Scientist: The binder covers a largely helical surface of the transcriptional regulator BetI, where exposed phenylalanines and leucines lie among charged side chains.

The target sequence is: MNIAAAVERDDDVEDSDRKVVLGTRRGLLKRDFLLGVVYDLIAEHGIDSLTMRQVSERSNVSTGTINYHFKNKENLIITALVEAYHLPKDWSSLKGSPLAQLRRIASFYILRGDKDRWWQFWVNCLAFSTRNEDMHDTQRQRFDRQHRFWSQLIADGIQRGELRKGLNAEEAARELLVMVHGLVSLQLIKRDAETRAFARQRISEAVDALAGT

The starting minibinder, 93 residues long, is: SELEKILKELEKFQKEGLGKEGFAKKAKELLEKKGPKLEEIFLNLDKLSDKELDEIIQIQKKMKDIFNDNIDYIKENGDYEIFKPTFYFYFLR

In silico complex, binder last:
Amino acid sequence: MNIAAAVERDDDVEDSDRKVVLGTRRGLLKRDFLLGVVYDLIAEHGIDSLTMRQVSERSNVSTGTINYHFKNKENLIITALVEAYHLPKDWSSLKGSPLAQLRRIASFYILRGDKDRWWQFWVNCLAFSTRNEDMHDTQRQRFDRQHRFWSQLIADGIQRGELRKGLNAEEAARELLVMVHGLVSLQLIKRDAETRAFARQRISEAVDALAGT
Amino acid sequence: SELEKILKELEKFQKEGLGKEGFAKKAKELLEKKGPKLEEIFLNLDKLSDKELDEIIQIQKKMKDIFNDNIDYIKENGDYEIFKPTFYFYFLR
Repeated sequence: MNIAAAVERDDDVEDSDRKVVLGTRRGLLKRDFLLGVVYDLIAEHGIDSLTMRQVSERSNVSTGTINYHFKNKENLIITALVEAYHLPKDWSSLKGSPLAQLRRIASFYILRGDKDRWWQFWVNCLAFSTRNEDMHDTQRQRFDRQHRFWSQLIADGIQRGELRKGLNAEEAARELLVMVHGLVSLQLIKRDAETRAFARQRISEAVDALAGT
Repeated sequence: SELEKILKELEKFQKEGLGKEGFAKKAKELLEKKGPKLEEIFLNLDKLSDKELDEIIQIQKKMKDIFNDNIDYIKENGDYEIFKPTFYFYFLR
């Protein structure tokens, strides 16, 4: 299971795909734009300052329309978090062996540009999860899905002989995810080229250690 | 339209054989210039006809295909704020 499948918006299973496109095209485009606005506002100002009026003003969408889609601020924030991880199912189309895919995804998690707002957004949601049970459950479910995806990728690599046969795939996946989140946290504290180089080196070494050498 | 022009430039970059880094650099430069025009489309969705909405959705699918091979590199090394309209299209599918 790839990252996109771990946090999913299931058009295939609920199938009204053509009906939804034909009947709600404007609504779907508006919804995704609204979520992007929420993403930016939270990254810029944090969750506690977020209001439906700010979202309405930034998006040029009425508060009535926003309330129709999301009901309240909490649901809006949770939806933005879930949809921000709703990467294309094309993560499953990553080219290369399981080991190559693992290197690519691990690098993707830790290597961010100077103006990248995703991890700023994410840390705000994490802080909120310490005082909000629904956000806490959402973050736990997202981590569990990530862990299952990384575990399967490692298991596939073991099966193909790219990774050491003695590995416990679930434990190796958990250890890599812990390292990734630690390296991301360090980069949020120290946003310089030296820290990025350190993170790149450490994650590369961790992945290489799974292969042996 | 402006979206079609952007799409054609991205298709050109893809066919130039630049590799992932070269494509990302040219796409970033293009979208830095055109990002405000793309965002304006989303700010004005209520003014668009169903035909215009269908055209946006088709261009979105083509942009998704173009970015598919390169999105990991762009996300890893790019500034997501510059690609904000692209991520909105990407989040639809």

How much of this is measured?

Colleague: Nothing: the structures and outcomes are all model predictions, untested by experiment.

Scientist: Does binding survive L43K+K75I intact?

Colleague: Yes, and it is predicted to improve, so this becomes the working design. In binder helix 2, Lys43 keeps leucine's contact with target Phe33 and its backbone hydrogen bond to Asn60. In helix 3, Ile75 meets target Ser107 as well as Phe108. A nonpolar side chain plausibly suits that ring, though neither change is tested alone.

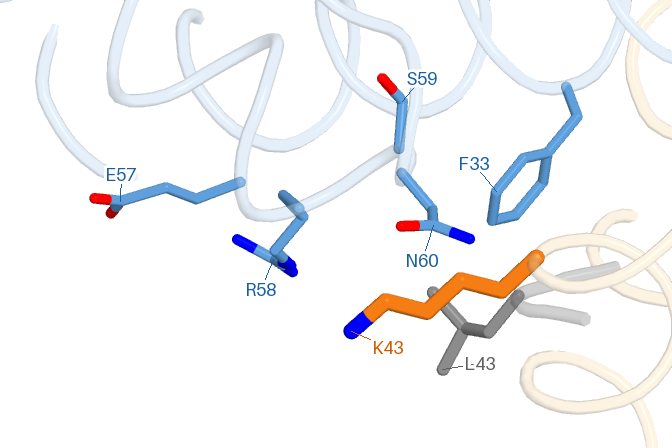
L43K, with the old side chain gray, the new one orange, and target residues including Phe33 and Asn60 blue. The close-ups each come from a single predicted structure, whose polar contacts are dashed; the text goes by what most predictions agree on, which may be fewer bonds.

Scientist: Is F42Y+K84F a poorer binder than the working design?

Colleague: No, it is predicted to be equivalent, and is not kept. Either ring at binder position 42 rests against target Phe33. Loop residue Phe84 reaches target Trp118, where lysine had no lasting partner, but without net benefit.

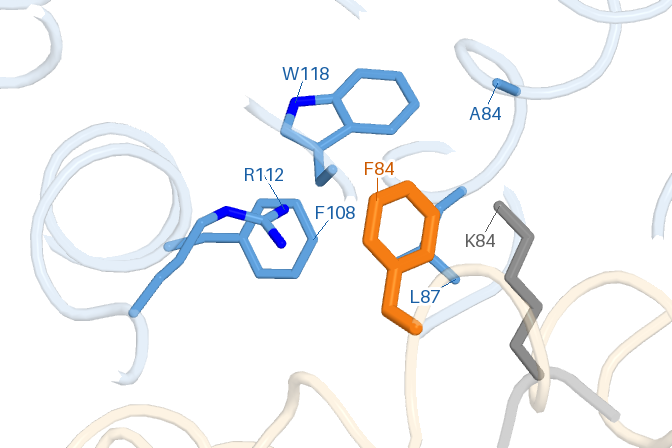
K84F near target Phe108 and Trp118, with the old binder overlaid on the new pose.

Scientist: Does L48K+Y80K+K84F bind more tightly?

Colleague: No, predicted binding is weaker. The binder's loop residue 48 loses its backbone hydrogen bond to target Arg26, and nearby Asp46 its salt bridge to target Lys30. In helix 4, Tyr80 lay against target Phe108 and Arg112, whereas lysine only grazes that area. Binder Phe84 finds no partner.

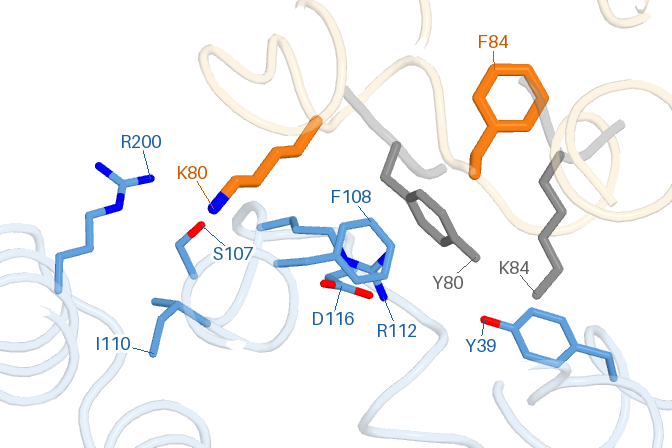
Y80K+K84F near target Ser107, Phe108 and Arg112.

Scientist: Does binding survive just L48K+K84F?

Colleague: Yes, intact in the prediction, so the working design stands. The same links to target Arg26 and Lys30 go, but binder Phe84 now meets target Phe108. The comparison suggests that Y80K is costly alongside these two changes.

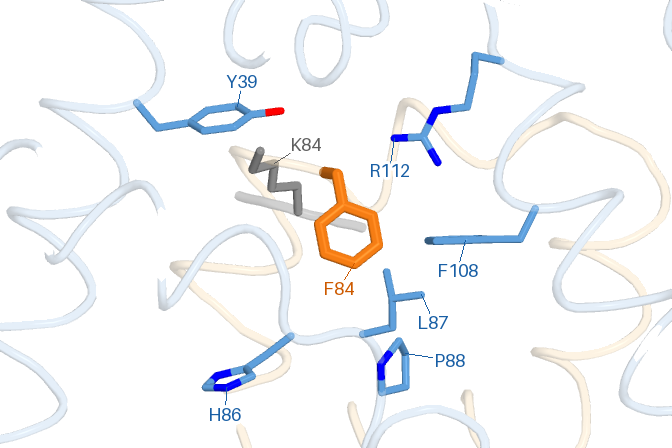
K84F near target His86, Phe108 and Arg112.

Scientist: Is G78W+K84W a poorer binder?

Colleague: Yes, a far poorer one in the model. The binder's loop residue Gly78 made a backbone hydrogen bond with target Gly113; tryptophan loses it and merely brushes Arg196. Binder Trp84 engages nothing consistently. The loop at 78 may need glycine's small size or flexibility.

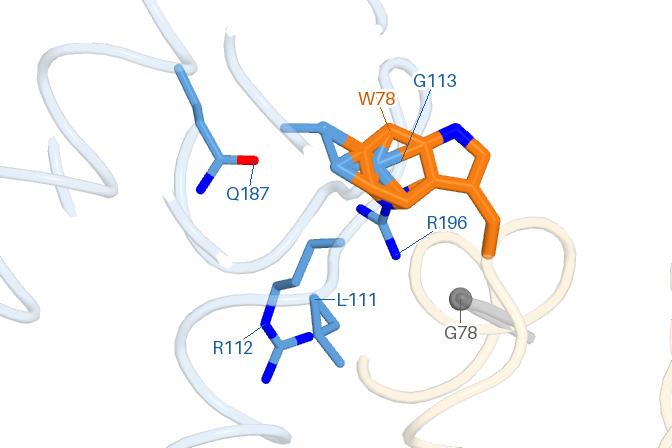
G78W near target Gly113 and Arg196.

Scientist: Does D72Y+E76L bind more tightly?

Colleague: No, computed binding is weaker. These helix 3 acids formed salt bridges with target Arg104 and Arg200, respectively. Tyrosine now leans on target Arg104 and leucine on Leu111, apparently a poor exchange for paired charges.

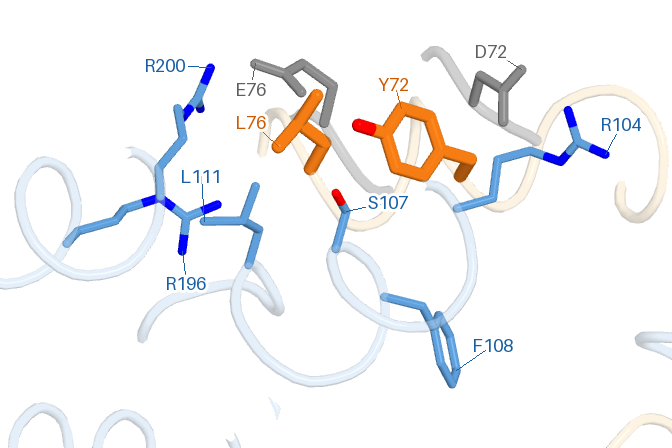
D72Y+E76L near target Arg104, Leu111 and Arg200.

Scientist: Does binding come through L48R+Y80F intact?

Colleague: No, it is predicted to weaken. Binder Arg48 preserves the backbone bond to target Arg26, though it brings positive charge to a basic patch. Binder Phe80, lacking tyrosine's hydroxyl, keeps target Phe108 but loses Arg112. Either change could be responsible.

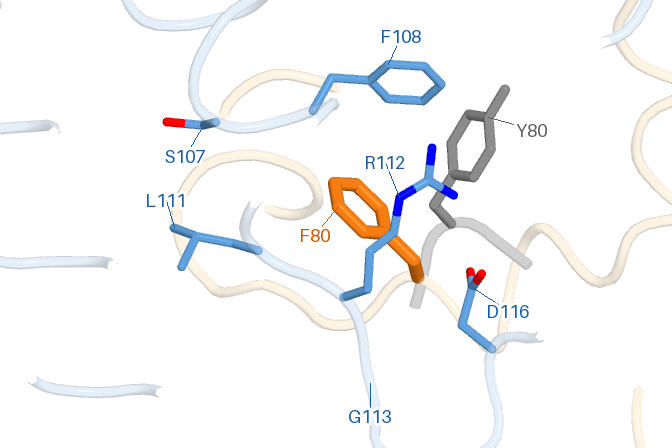
Y80F near target Phe108 and Arg112.

Scientist: Is K43N+I71W+K84L a poorer binder?

Colleague: Yes, it is predicted to be far poorer. Binder Lys43 contacted target Phe33 and Asn60, while Ile71 in helix 3 lay against target Leu94 and Arg104; binder Lys84 was unengaged. The variant cannot be placed reliably, so no new contacts explain the drop.

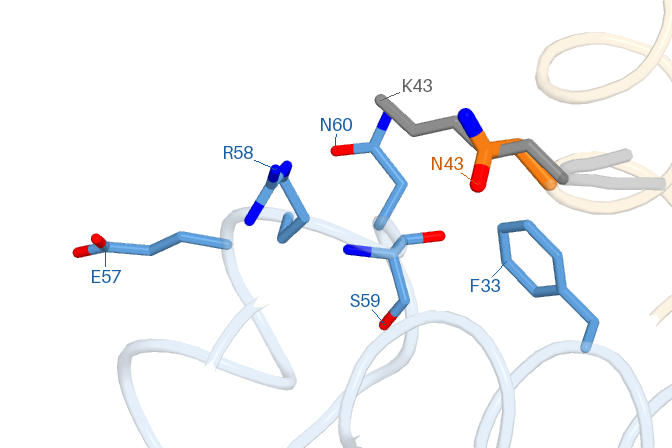
K43N with target Phe33, Ser59 and Asn60.

Scientist: Does K43E+Q60R+R93Q bind more tightly?

Colleague: No, modelled binding is much weaker. The changes reverse the charge at binder position 43, add a positive charge in helix 3 near target Arg25, and remove the terminal arginine that touched target His86. Repulsion is conceivable, but the binder's placement is too uncertain to tell.

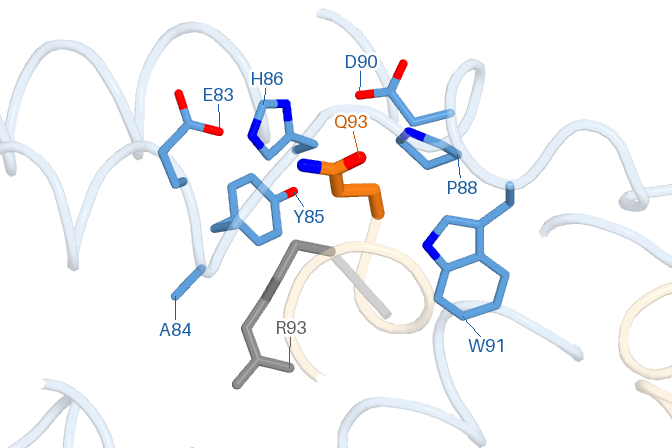
R93Q with target Glu83, His86 and Asp90.

Scientist: Does binding survive G22E+Y80K+K84F intact?

Colleague: Yes, and the prediction improves, making this the working design. Binder Lys80 gives up tyrosine's contact with target Arg112, but pairs with Asp116 and hydrogen-bonds to the backbone of Phe108 and Leu111. Phe84, replacing the binder's idle lysine, nestles against target Tyr85, Asp90 and Phe108. Position 22 in helix 2 has no lasting contact before or after. Y80K+K84F fared worse together with L48K, so context matters: keeping binder Leu48, adding Glu22, or both may allow this fit.

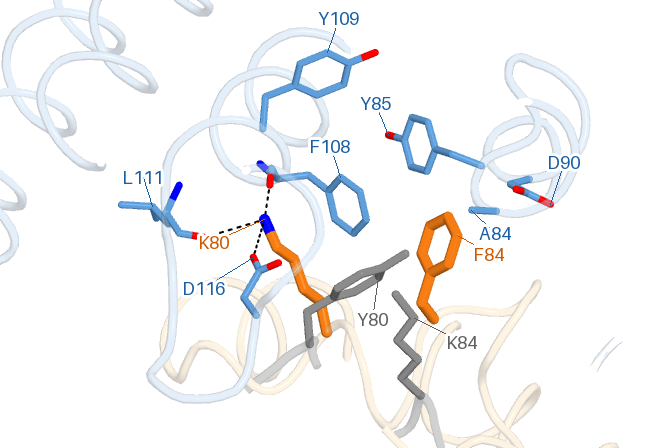
Y80K+K84F near target Tyr85, Phe108 and Asp116.

Scientist: Is L48V+E76N a poorer binder than this working design?

Colleague: No, it is computed to be equivalent, and is not adopted. Binder Val48 retains the backbone bond to target Arg26. Binder Asn76 trades the salt bridge to target Arg200 for a backbone hydrogen bond and loses Arg196. New contacts with target Leu35, Gly36 and Tyr39 may compensate.

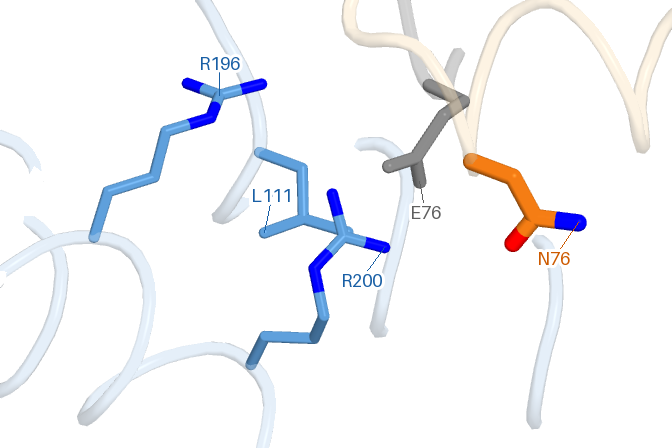
E76N near target Leu111, Arg196 and Arg200.

Scientist: Does D54M+I71Y+E76Q bind more tightly?

Colleague: No, binding is expected to weaken. Along helix 3, Met54 swaps a salt bridge to target Arg18 for contact with Leu22. Binder Tyr71 leaves target Leu94 and gains Trp91 and Phe108, while binder Gln76 only skims target Arg200. The lost charge pairs may outweigh the added packing.

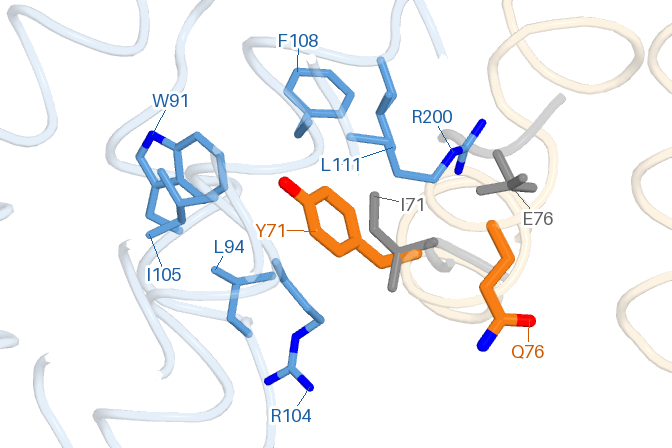
I71Y+E76Q near target Trp91, Phe108 and Arg200.

Scientist: Does binding withstand K43V+G78E?

Colleague: No, it weakens greatly in the prediction. Branched valine replaces the lysine beside target Phe33 and Asn60, and glutamate replaces the glycine close to target Gly113. Crowding at that loop is again possible, but there is no dependable arrangement to inspect.

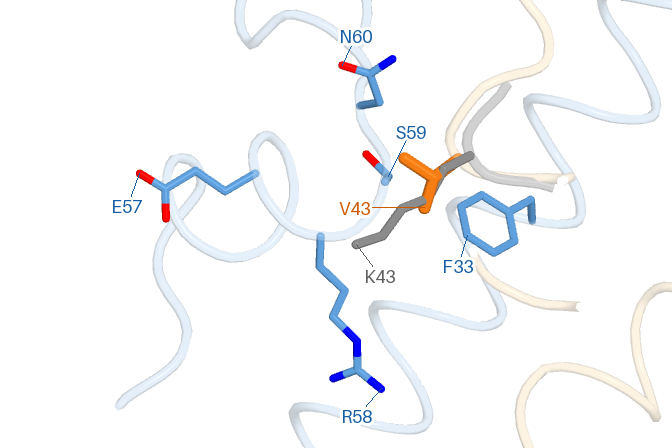
K43V with target Phe33, Arg58 and Asn60.

Scientist: Is K43M+F84I+R93Q a poorer binder?

Colleague: Yes, far poorer as modelled. Binder Met43 preserves lysine's contacts, but Ile84 loses the ring's hold on target Tyr85, Asp90 and Phe108. Binder residue 93 makes only glancing contact either way. The lost aromatic packing is a plausible cause, though not isolated.

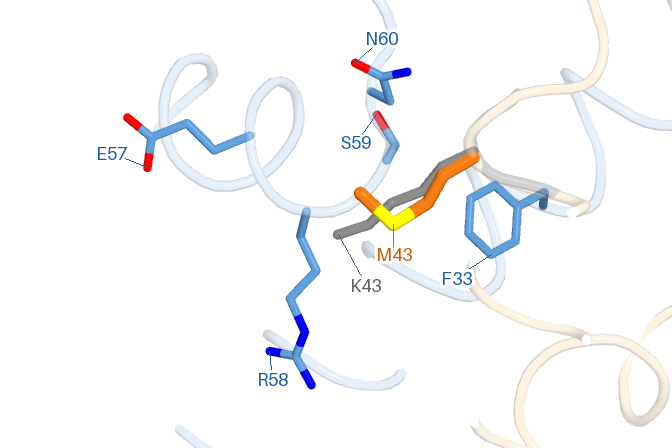
K43M near target Phe33 and Asn60.

Scientist: Does Y88K+Y90G bind more tightly?

Colleague: Yes, predicted binding is tighter, and both changes are kept. In the binder's terminal loop, Tyr90 lay against target Phe33 and Gly36 and hydrogen-bonded to Asp40. Glycine vacates that site, and binder position 88, previously unengaged, takes it over. Lysine's hydrocarbon stem can cover the same surface while its tip forms a salt bridge with target Asp40, despite Arg58 nearby. Binder Arg93 also gains salt bridges to target Asp32 and Glu83.

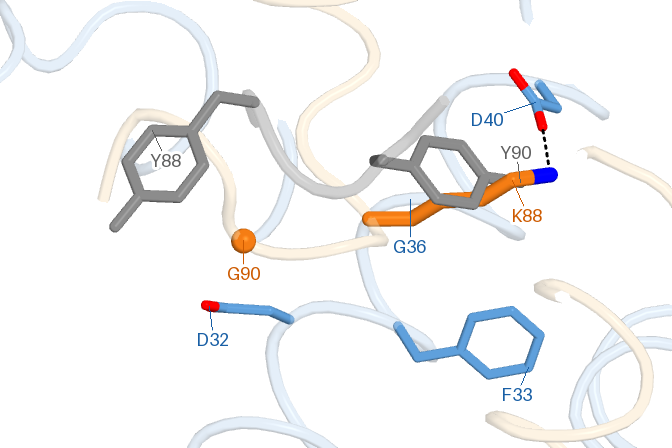
Y88K+Y90G near target Phe33, Gly36 and Asp40, with the old binder overlaid on the new pose.

Scientist: Which design is best overall?

Colleague: The one carrying G22E+L43K+K75I+Y80K+K84F+Y88K+Y90G, predicted to bind far better than the start, with a confidently modelled interface.

Its sequence is: SELEKILKELEKFQKEGLGKEEFAKKAKELLEKKGPKLEEIFKNLDKLSDKELDEIIQIQKKMKDIFNDNIDYIIENGDKEIFFPTFKFGFLR

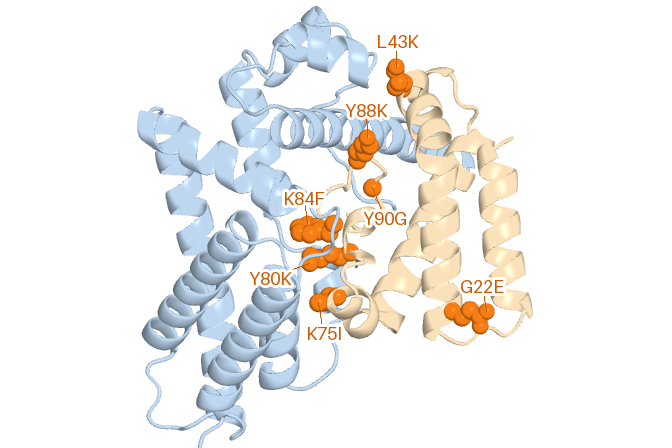
The final complex, with the target pale blue, the binder pale orange, and side chains that differ from the start as orange spheres.

Scientist: What does this target want from a binder?

Colleague: The predictions favor covering its two exposed phenylalanines and pairing the surrounding charges. Target Phe33 takes rings and long side chains from binder Phe42, Lys43, Lys88 and Phe89. Target Phe108 takes binder Ile75, Lys80 and the ring of Phe84. Acids at binder positions 46, 50, 72 and 76 meet target Lys30, Arg26, Arg104 and Arg200, while basic residues at 80, 88 and 93 meet the target's acidic patches.

They disfavor replacing binder Gly78 with something large, or removing helix 3 acids in pairs. Every variant replacing binder Lys43 also fares far worse, although always alongside other changes. Finally, they favor judging changes in combination, since lysine at binder position 80 hardly engages in one setting and is well anchored in another.